The target was a bacterial DUF1540 domain-containing protein. Its site was made up mostly of loops, with a few strand residues, and the binder was a 122-residue nanobody.

Target sequence: MDKPMVKIASCNVTDCSYNKHNSCHTMAITVGGPGDTCPNCDTYMHSNQKGGVMDVQGGIGACKVENCSYNQSLECTAQSVDVGVHESHPDCFTYKPK

Starting nanobody: QVQLVESGGGSAQPGGSLRLSCAVSGSIGDVNNLGWFRQAPGKQRELVARIIEAYGGINYADSVKGRFTISRDNGWNTVYLQSNSLKPEDSAVYYCNVVLSSYDGTYNERYWGQGTQVTVSS

Backbone model:
């Protein structure tokens, strides 16, 4: 019950409503989604409103990318995660195929 | 244990260039990504440039695109940042960062250098 959530060390998806100064300010993201060909940030949001909580560093809530070496029991085992833009969509850059 | 040592910082005039180097030593596992961050006084640390192994890609901050070029040698022993057309707003401490996968691939580790000062006069 007391397992610390893996934190997002950096995110350069600067058009995301939760991004400020290369930091994610939503509580947690989900990695992976429908189609599962990329380890996308499924929580990405582009809005006219800024979102998130200013003193929160976002973490990995769940990971649907089963072929990632850091995925054990649908949880991320990385010490920290980097998120960025790959081919016009936000992806987990820490992803490592088995 | 892994050690990162930055060099190449110093003073430059606006429009000038500096080439930063980061020497990586120690027991290096698989590199996940590596790059440069910077922090100016009173500001949060920000990404400058990084190379991502998984996609073979390079990310630059918007503020440095077209002016800065990141590269590395084939053995991941040295990563470089060629910083051209320098502006006073580029003044900061520049930090090298490396993210490595563990030997068995079940976790990663993040390492930082001590930083090198870049000062661009006005």
């Amino acid at each position: 019950m007391d397992k610390p959530m893996v934190k997002i060390a950096s995110c350069n998806v600067t058009d995301c409503s939760y991004n400020k100064h290369n930091s994610c300010h939503t509580m947690a993201i989900t990695v992976g989604g429908p189609g599962d060909t990329c380890p996308n940030c499924d929580t990405y949001m582009h809005s006219n409103q800024k979102g998130g909580v200013m003193d929160v560093q976002g973490g990995i809530g769940a990971c649907k990318v089963e072929n990632c070496s850091y995925n054990q029991s649908l949880e991320c085992t990385a010490q920290s995660v980097d998120v960025g833009v790959h081919e016009s969509h936000p992806d987990c850059f820490t992803y490592k195929p088995k | 244990q892994v050690q990162l040592v930055e060099s190449g910082g110093g003073s430059a005039q606006p429009g000038g260039s500096l080439r930063l180097s980061c020497a990586v030593s120690g027991s290096i596992g698989d590199v996940n990504n590596l790059g440069w961050f910077r922090q100016a006084p009173g500001k949060q640390r920000e990404l400058v440039a990084r190379i991502i192994e998984a996609y073979g890609g390079i990310n630059y901050a918007d503020s440095v695109k077209g002016r800065f070029t990141i590269s590395r040698d084939n053995g991941w022993n040295t990563v470089y940042l060629q910083s051209n057309s320098l502006k006073p707003e580029d003044s900061a401490v520049y930090y090298c960062n490396v993210v490595l996968s563990s030997y068995d691939g079940t976790y990663n580790e993040r390492y930082w250098g001590q930083g090198t000062q870049v000062t661009v006069s006005s």

All structures and changes in binding described here were computed, not measured. Numbering runs sequentially along each chain rather than by an antibody scheme.

At the start, the nanobody's CDR2 gathered around target F93, while CDR3 ran along target Y70 and T77 to S80. Binder R50 and R110 formed salt bridges with target D82, and binder D30 paired with target K96. The framework leaned on target S10, N12 and H21.

A first look at G57L suggested that it helped predicted binding. This CDR2 glycine had made no lasting contact, whereas leucine rested against target H86, probably covering ring surface that glycine could not reach. The edit was kept.

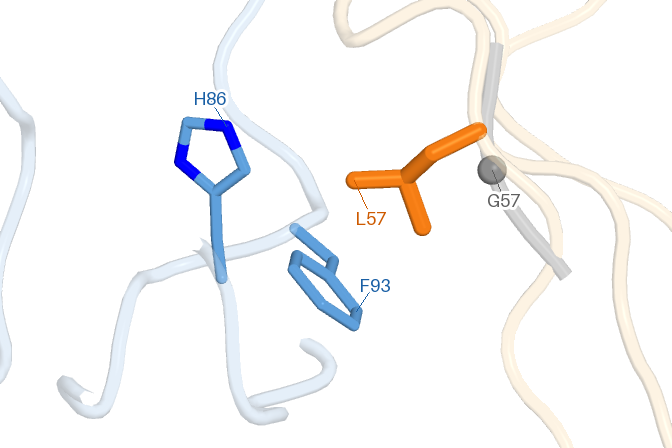
G57L beside target H86 and F93, with the old side chain in gray, the new one in orange and target residues in blue. These views use one predicted model apiece and draw its polar contacts as dashes; the text counts only contacts that most of the models share.

Taken on its own, Y55F appeared binding-neutral in the model and was not kept. The CDR2 tyrosine had lain against target P39, H86, D91 and F93, hydrogen-bonding to D91 and the C92 backbone. Phenylalanine gave up those bonds but reached target Y95, and binder L57 met target F93, so new packing may have offset the loss.

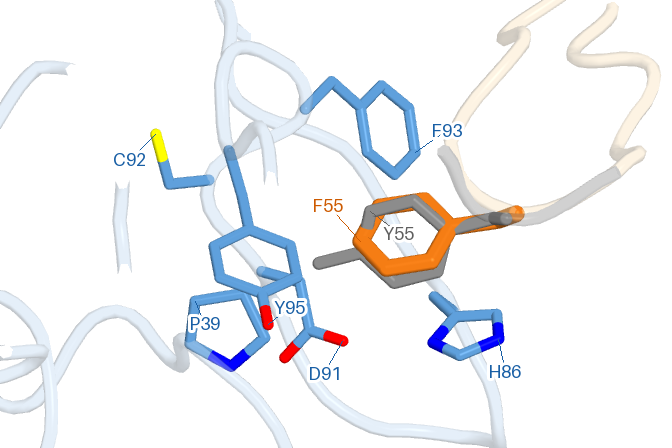
Y55F among target P39, H86, D91, C92, F93 and Y95.

Predicted affinity for the N32R, I52M and L57Y mutant went down, and it was dropped. Binder N32 had hydrogen-bonded to target Y70, while I52 and L57 had touched target F93 and H86, respectively. The mutant could not be placed reliably, so crowding by its longer side chains is only a guess.

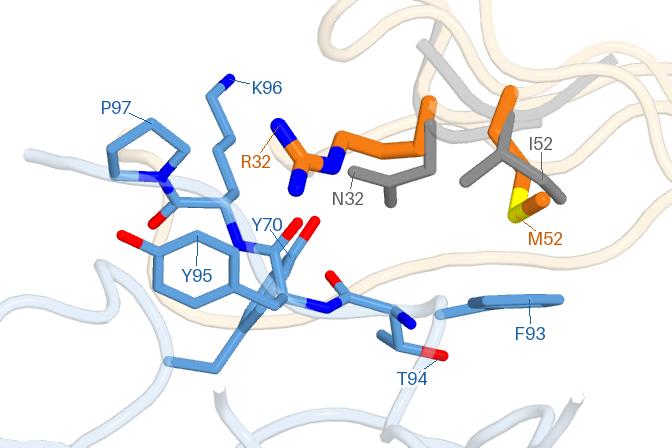
N32R and I52M laid onto the earlier design's pose, near target Y70 and F93 to P97.

I52V seemed to help binding in the prediction and was carried forward. Valine sat against target F93 just as isoleucine had. Farther away, binder D30 gained packing against target K96, and the backbone of binder R110 bonded to target Q79. Losing a methyl group may have let the nanobody settle differently, though the local contact did not explain the gain.

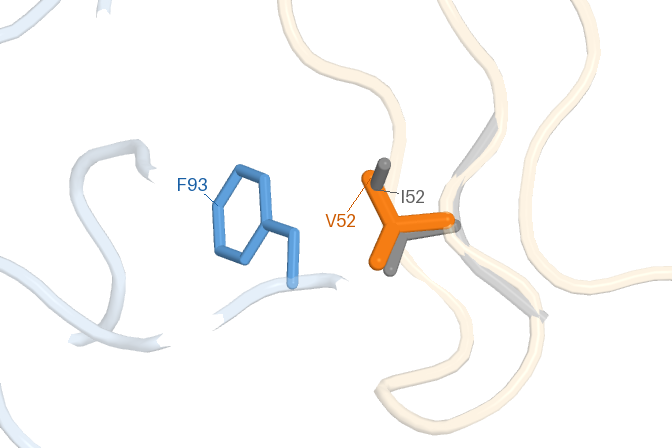
I52V next to target F93.

By itself, Y55I appeared to disfavor modelled binding and was discarded. Of the tyrosine's target partners, isoleucine retained only H86, and the hydrogen bonds disappeared, although binder L57 picked up target F93. Since phenylalanine had been tolerated, the broad aromatic ring probably mattered more here than the hydroxyl.

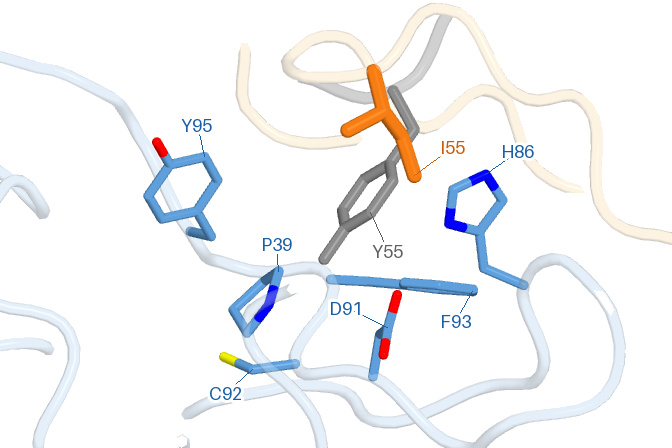
Y55I with target P39, H86, D91, C92, F93 and Y95.

With Y55F, S101D and N108T, predicted affinity went up, making this the best design so far. F55 again reached target Y95. In CDR3, D101 preserved the serine's hydrogen bond to target Y70 and added a salt bridge to target K96. T108 stayed against target Y70 and A78 and bonded to the Q79 backbone, but no longer to that of S80. Binder N32 meanwhile shifted from target Y70 toward T94. The new charge pair is an attractive explanation, but it was not tested alone.

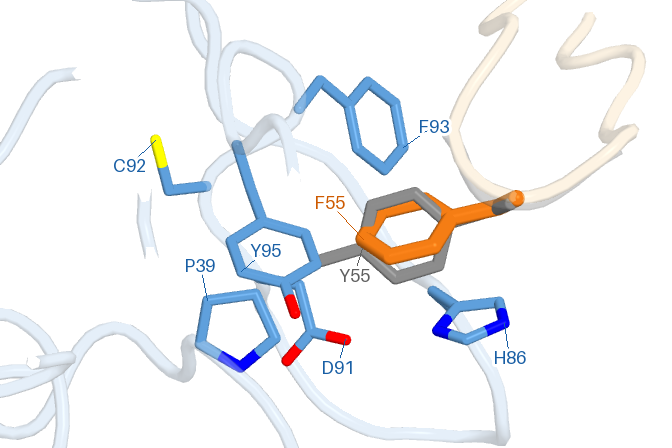
Y55F surrounded by target P39, H86, D91, C92, F93 and Y95.

D101R, T106Y and Y107I seemed to hurt predicted binding badly, and none was kept. R101 hydrogen-bonded to target S69, but it replaced the salt bridge with a positive charge close to target K96. Y106 preserved the backbone bond to target T77, and I107 packed against that same residue. Elsewhere, binder N33 lost its bond to target D82. Repulsion from the lysine plausibly contributed, although the other edits could share the blame.

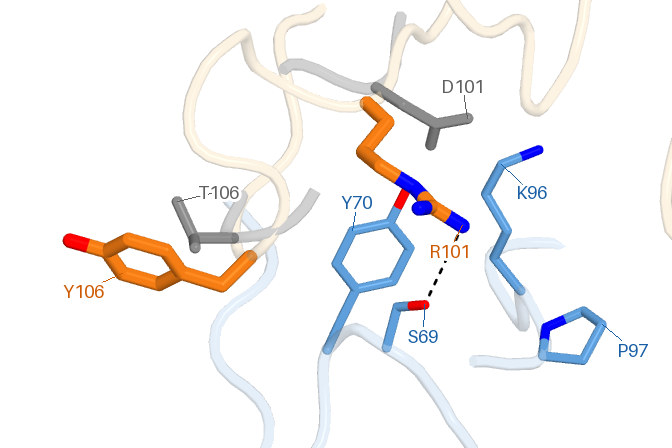
D101R and T106Y near target S69, Y70, K96 and P97.

Taken together, E53A, G56N and E109Y appeared to favor computed binding, and all were carried forward. Binder positions 53 and 56 had no stable contact before or after, and 109 only grazed target Q79 either way. The neighboring binder Y107, however, now lay against target A78 and Q79. The benefit may have come indirectly, through loop shape or reduced negative charge.

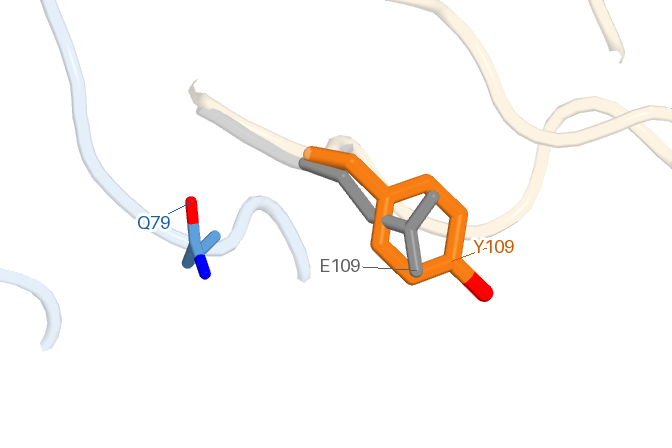
E109Y beside target Q79.

Predicted affinity for the Y107M mutant stayed about the same, so the tyrosine remained. Methionine gave up the packing against target A78 and Q79, while its backbone hydrogen-bonded to target Y70, apparently an even exchange.

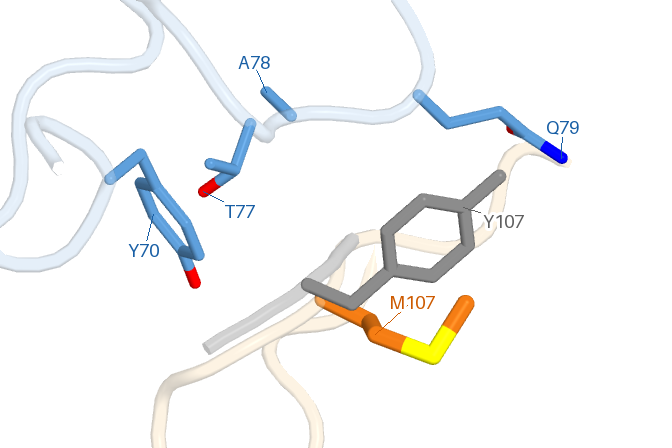
Y107M with target Y70, T77, A78 and Q79.

The combination of N32I, G105I and Y109N looked very damaging to predicted binding and was rejected. I32 still touched target T94 but lacked the amide to bond to its backbone. I105 merely brushed target Q79, against which N109 now packed. Binder F37, T106 and Y107 lost their respective contacts with target S10, T77 and A78. Both the missing bond and a CDR3 distorted by a branched residue in place of glycine could have contributed.

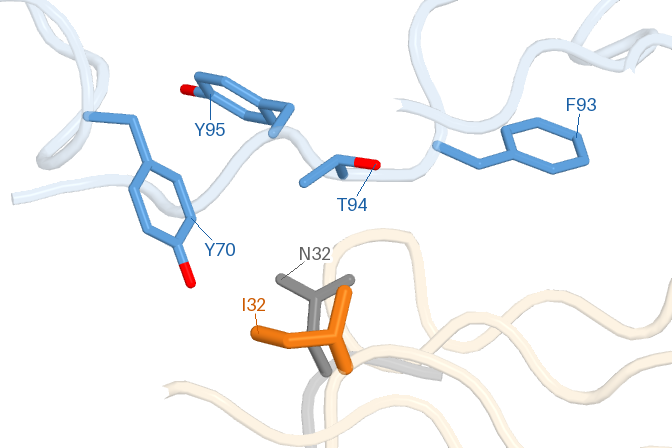
N32I near target Y70, F93, T94 and Y95.

On its own, Y103P appeared neutral for modelled binding and was not adopted. Neither residue engaged the target consistently, which suggests that this CDR3 position contributed little to the interface.

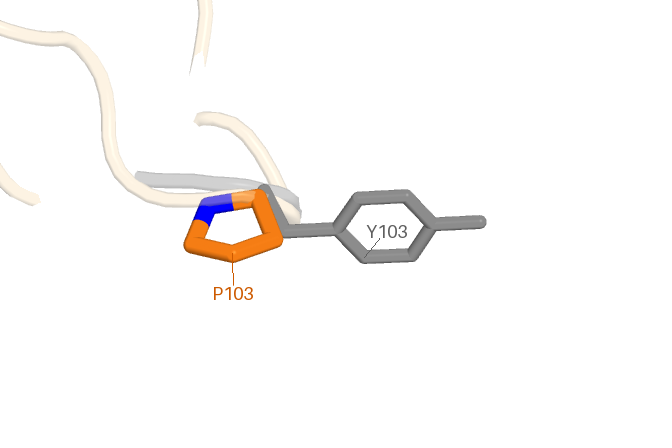
Y103P, with no target residue close enough to be drawn.

For V52I, F55Y and D101S, predicted affinity fell steeply, and the mutant was set aside. The edits altered the side chains on target F93 and removed the acid paired with target K96, and no dependable pose emerged. Yet all three restored starting residues that earlier designs had accommodated. The contacts do not explain so large a fall, which may have depended on the intervening edits.

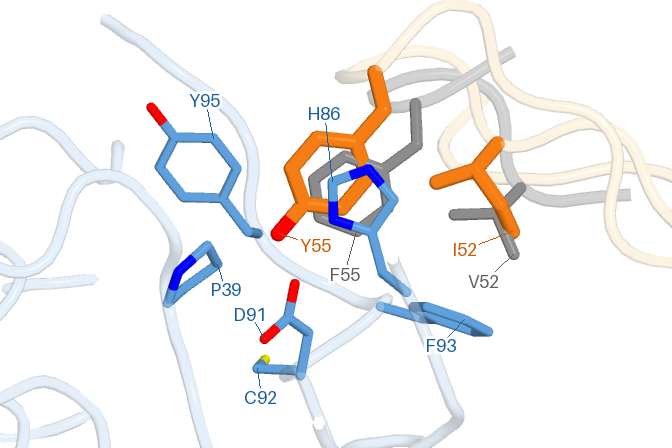
F55Y and V52I among target P39, H86, D91, C92, F93 and Y95.

I58A, T108N and Y109E seemed to leave predicted binding about where it was, and the best design so far stood. Binder position 58 stayed out of steady contact, N108 regained the bond to the target S80 backbone, and E109 lost the faint touch on target Q79. Binder Y107 traded packing against target A78 for a backbone bond to Y70, while binder R110 traded its backbone bond to target Q79 for packing against A9. These changes may simply have cancelled.

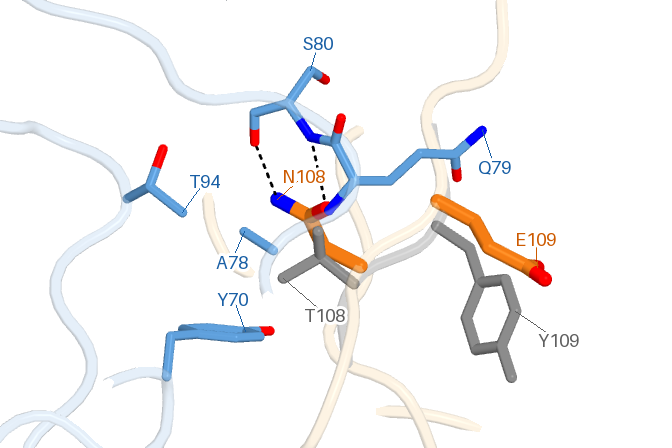
T108N and Y109E near target Y70, A78, Q79, S80 and T94.

As a group, N32V, Y109D and R110K appeared strongly unfavorable to computed binding and were dropped. The complex was too uncertain to read contacts from. Valine could not have reproduced the asparagine's side-chain bonding at target T94, and lysine may have been a poor substitute for an arginine that engaged both target S80 and D82. D109 also put a charge where tyrosine had skimmed target Q79.

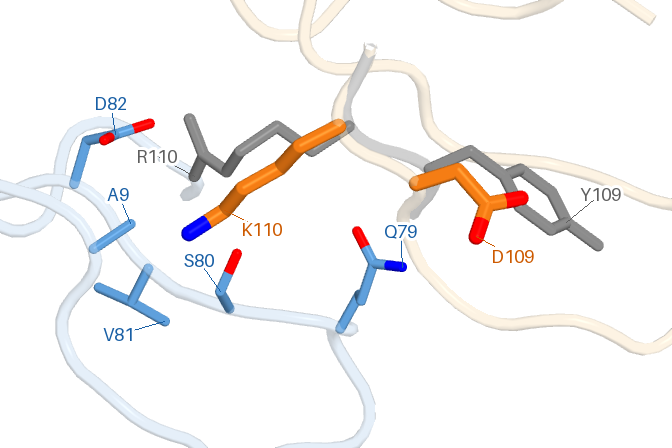
R110K and Y109D laid onto the earlier design's pose, near target A9 and Q79 to D82.

Predicted affinity for the V52D, G105S and Y107D mutant dropped sharply, and it was not retained. No trustworthy binding geometry was found. Binder V52 had covered target F93, and binder Y107 had covered target A78 and Q79, so the cost of burying carboxylates at these uncharged surfaces is a reasonable suspicion.

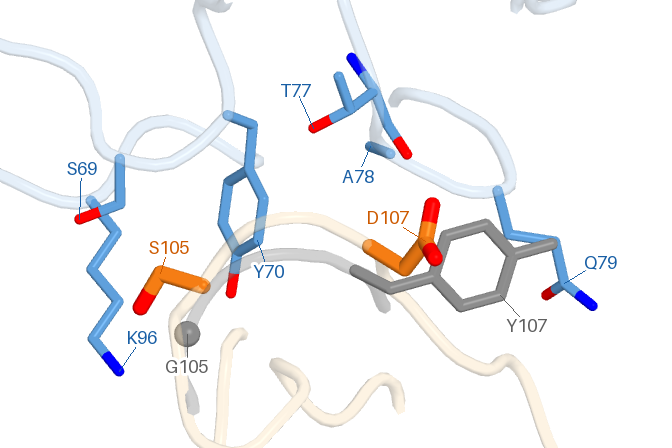
Y107D and G105S laid onto the earlier design's pose, near target S69, Y70, T77 to Q79 and K96.

N32A, F55Y and D101S seemed to hurt modelled binding severely and were discarded. The mutant had no well-defined placement, but it lacked both the amide that bonded to target T94 and the acid at 101 that paired with target K96. F55Y and D101S had again appeared together in a large loss, hinting that the design had come to rely on F55, D101 or both.

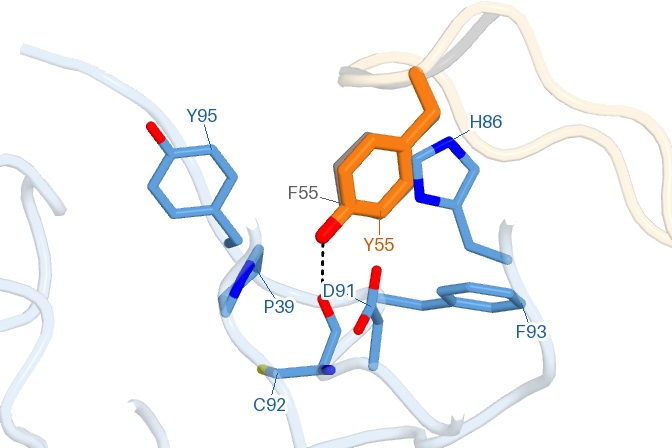
F55Y with target P39, H86, D91, C92, F93 and Y95.

Together, I58A, G105D and T108N appeared to favor predicted binding, giving a new best design so far. Where glycine had hardly reached target S69 and Y70, D105 packed against target K96 and formed a salt bridge with it. N108 recovered the bond to the target S80 backbone, and A58 made no persistent contact. I58A and T108N had been neutral alongside Y109E, so the added salt bridge is the likeliest cause, although Y109E could have masked a benefit in that earlier mutant.

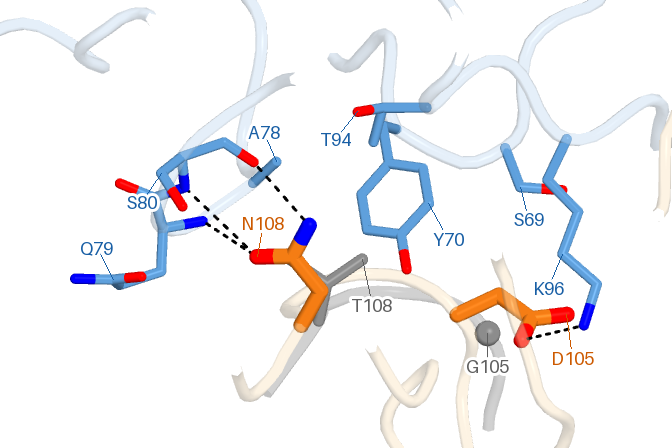
T108N and G105D near target S69, Y70, A78 to S80, T94 and K96.

Expected affinity went far down with N32V, D101Y and Y107F, which were not kept. V32 touched target T94 without bonding to its backbone. Y101 lay against target Y70 and K96 and bonded to the Y95 backbone, but forfeited the salt bridge, while F107 lost the packing against target Q79. Framework contacts with target S10 and N22 also went. The added aromatic bulk apparently could not make up for these losses.

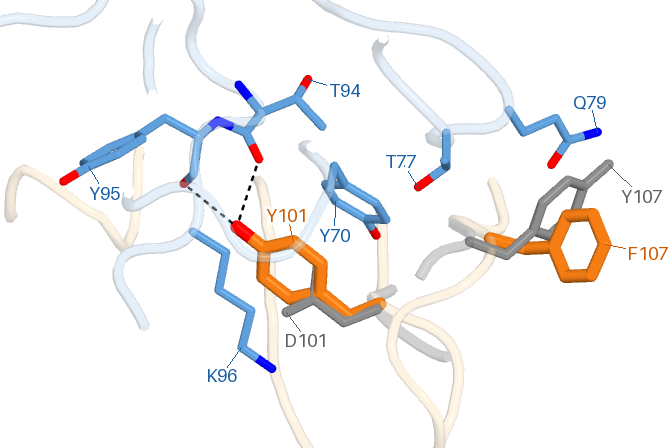
D101Y and Y107F near target Y70, T77, Q79 and T94 to K96.

L34M, Y107T and N108T seemed binding-neutral in the prediction, so the best design so far was unchanged. Binder position 34 remained without a steady partner. T107 exchanged packing against target Q79 for hydrogen bonds to the T77 and Q79 backbones, while T108 gave up the bond to target S80. This stretch of the target appeared to accept more than one arrangement of polar partners.

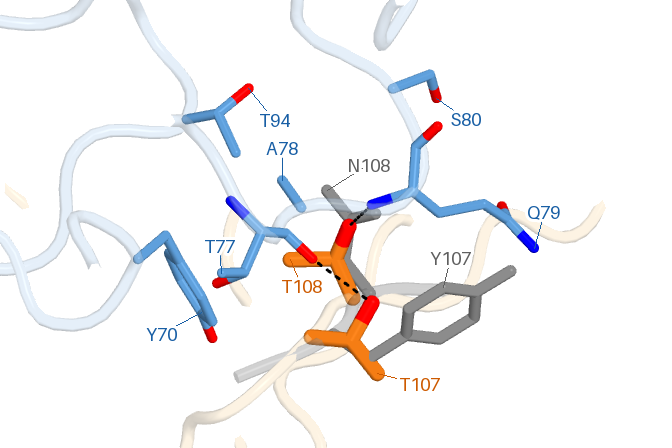
N108T and Y107T near target Y70, T77 to S80 and T94.

The best design overall carried I52V, E53A, Y55F, G56N, G57L, I58A, S101D, G105D and E109Y, with position 108 back at asparagine. It was predicted to bind far better than the starting nanobody, and its interface was modelled with confidence.

Final nanobody: QVQLVESGGGSAQPGGSLRLSCAVSGSIGDVNNLGWFRQAPGKQRELVARIVAAFNLANYADSVKGRFTISRDNGWNTVYLQSNSLKPEDSAVYYCNVVLDSYDDTYNYRYWGQGTQVTVSS

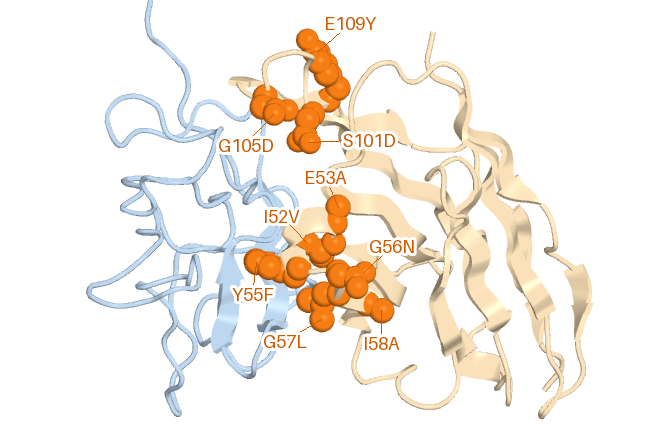
The whole final complex, with the target in pale blue, the binder in pale orange and side chains that differ from the start as orange spheres.

For this target, the predictions favored nonpolar CDR2 side chains around target H86 and F93: a compact valine at binder 52, leucine at 57 and an aromatic ring at 55, where phenylalanine also reached target Y95. Around target K96 they favored acids, with binder D101 and D105 joining D30, although each arrived with other edits. Binder 108 accepted asparagine or threonine, small polar residues able to bond to the target Q79 backbone. The favored designs also retained binder R50 and R110 against target D82, and N32 near target T94 and Y70. Binder 103 tolerated proline, and 107 tolerated methionine or threonine.

The predictions argued against replacing the ring at binder 55 with a smaller aliphatic side chain. Less directly, since the evidence came from combined edits, they also argued against giving up the acid at 101, placing a positive charge beside target K96, putting aspartate at binder 52 or 107, and replacing binder N32 or R110.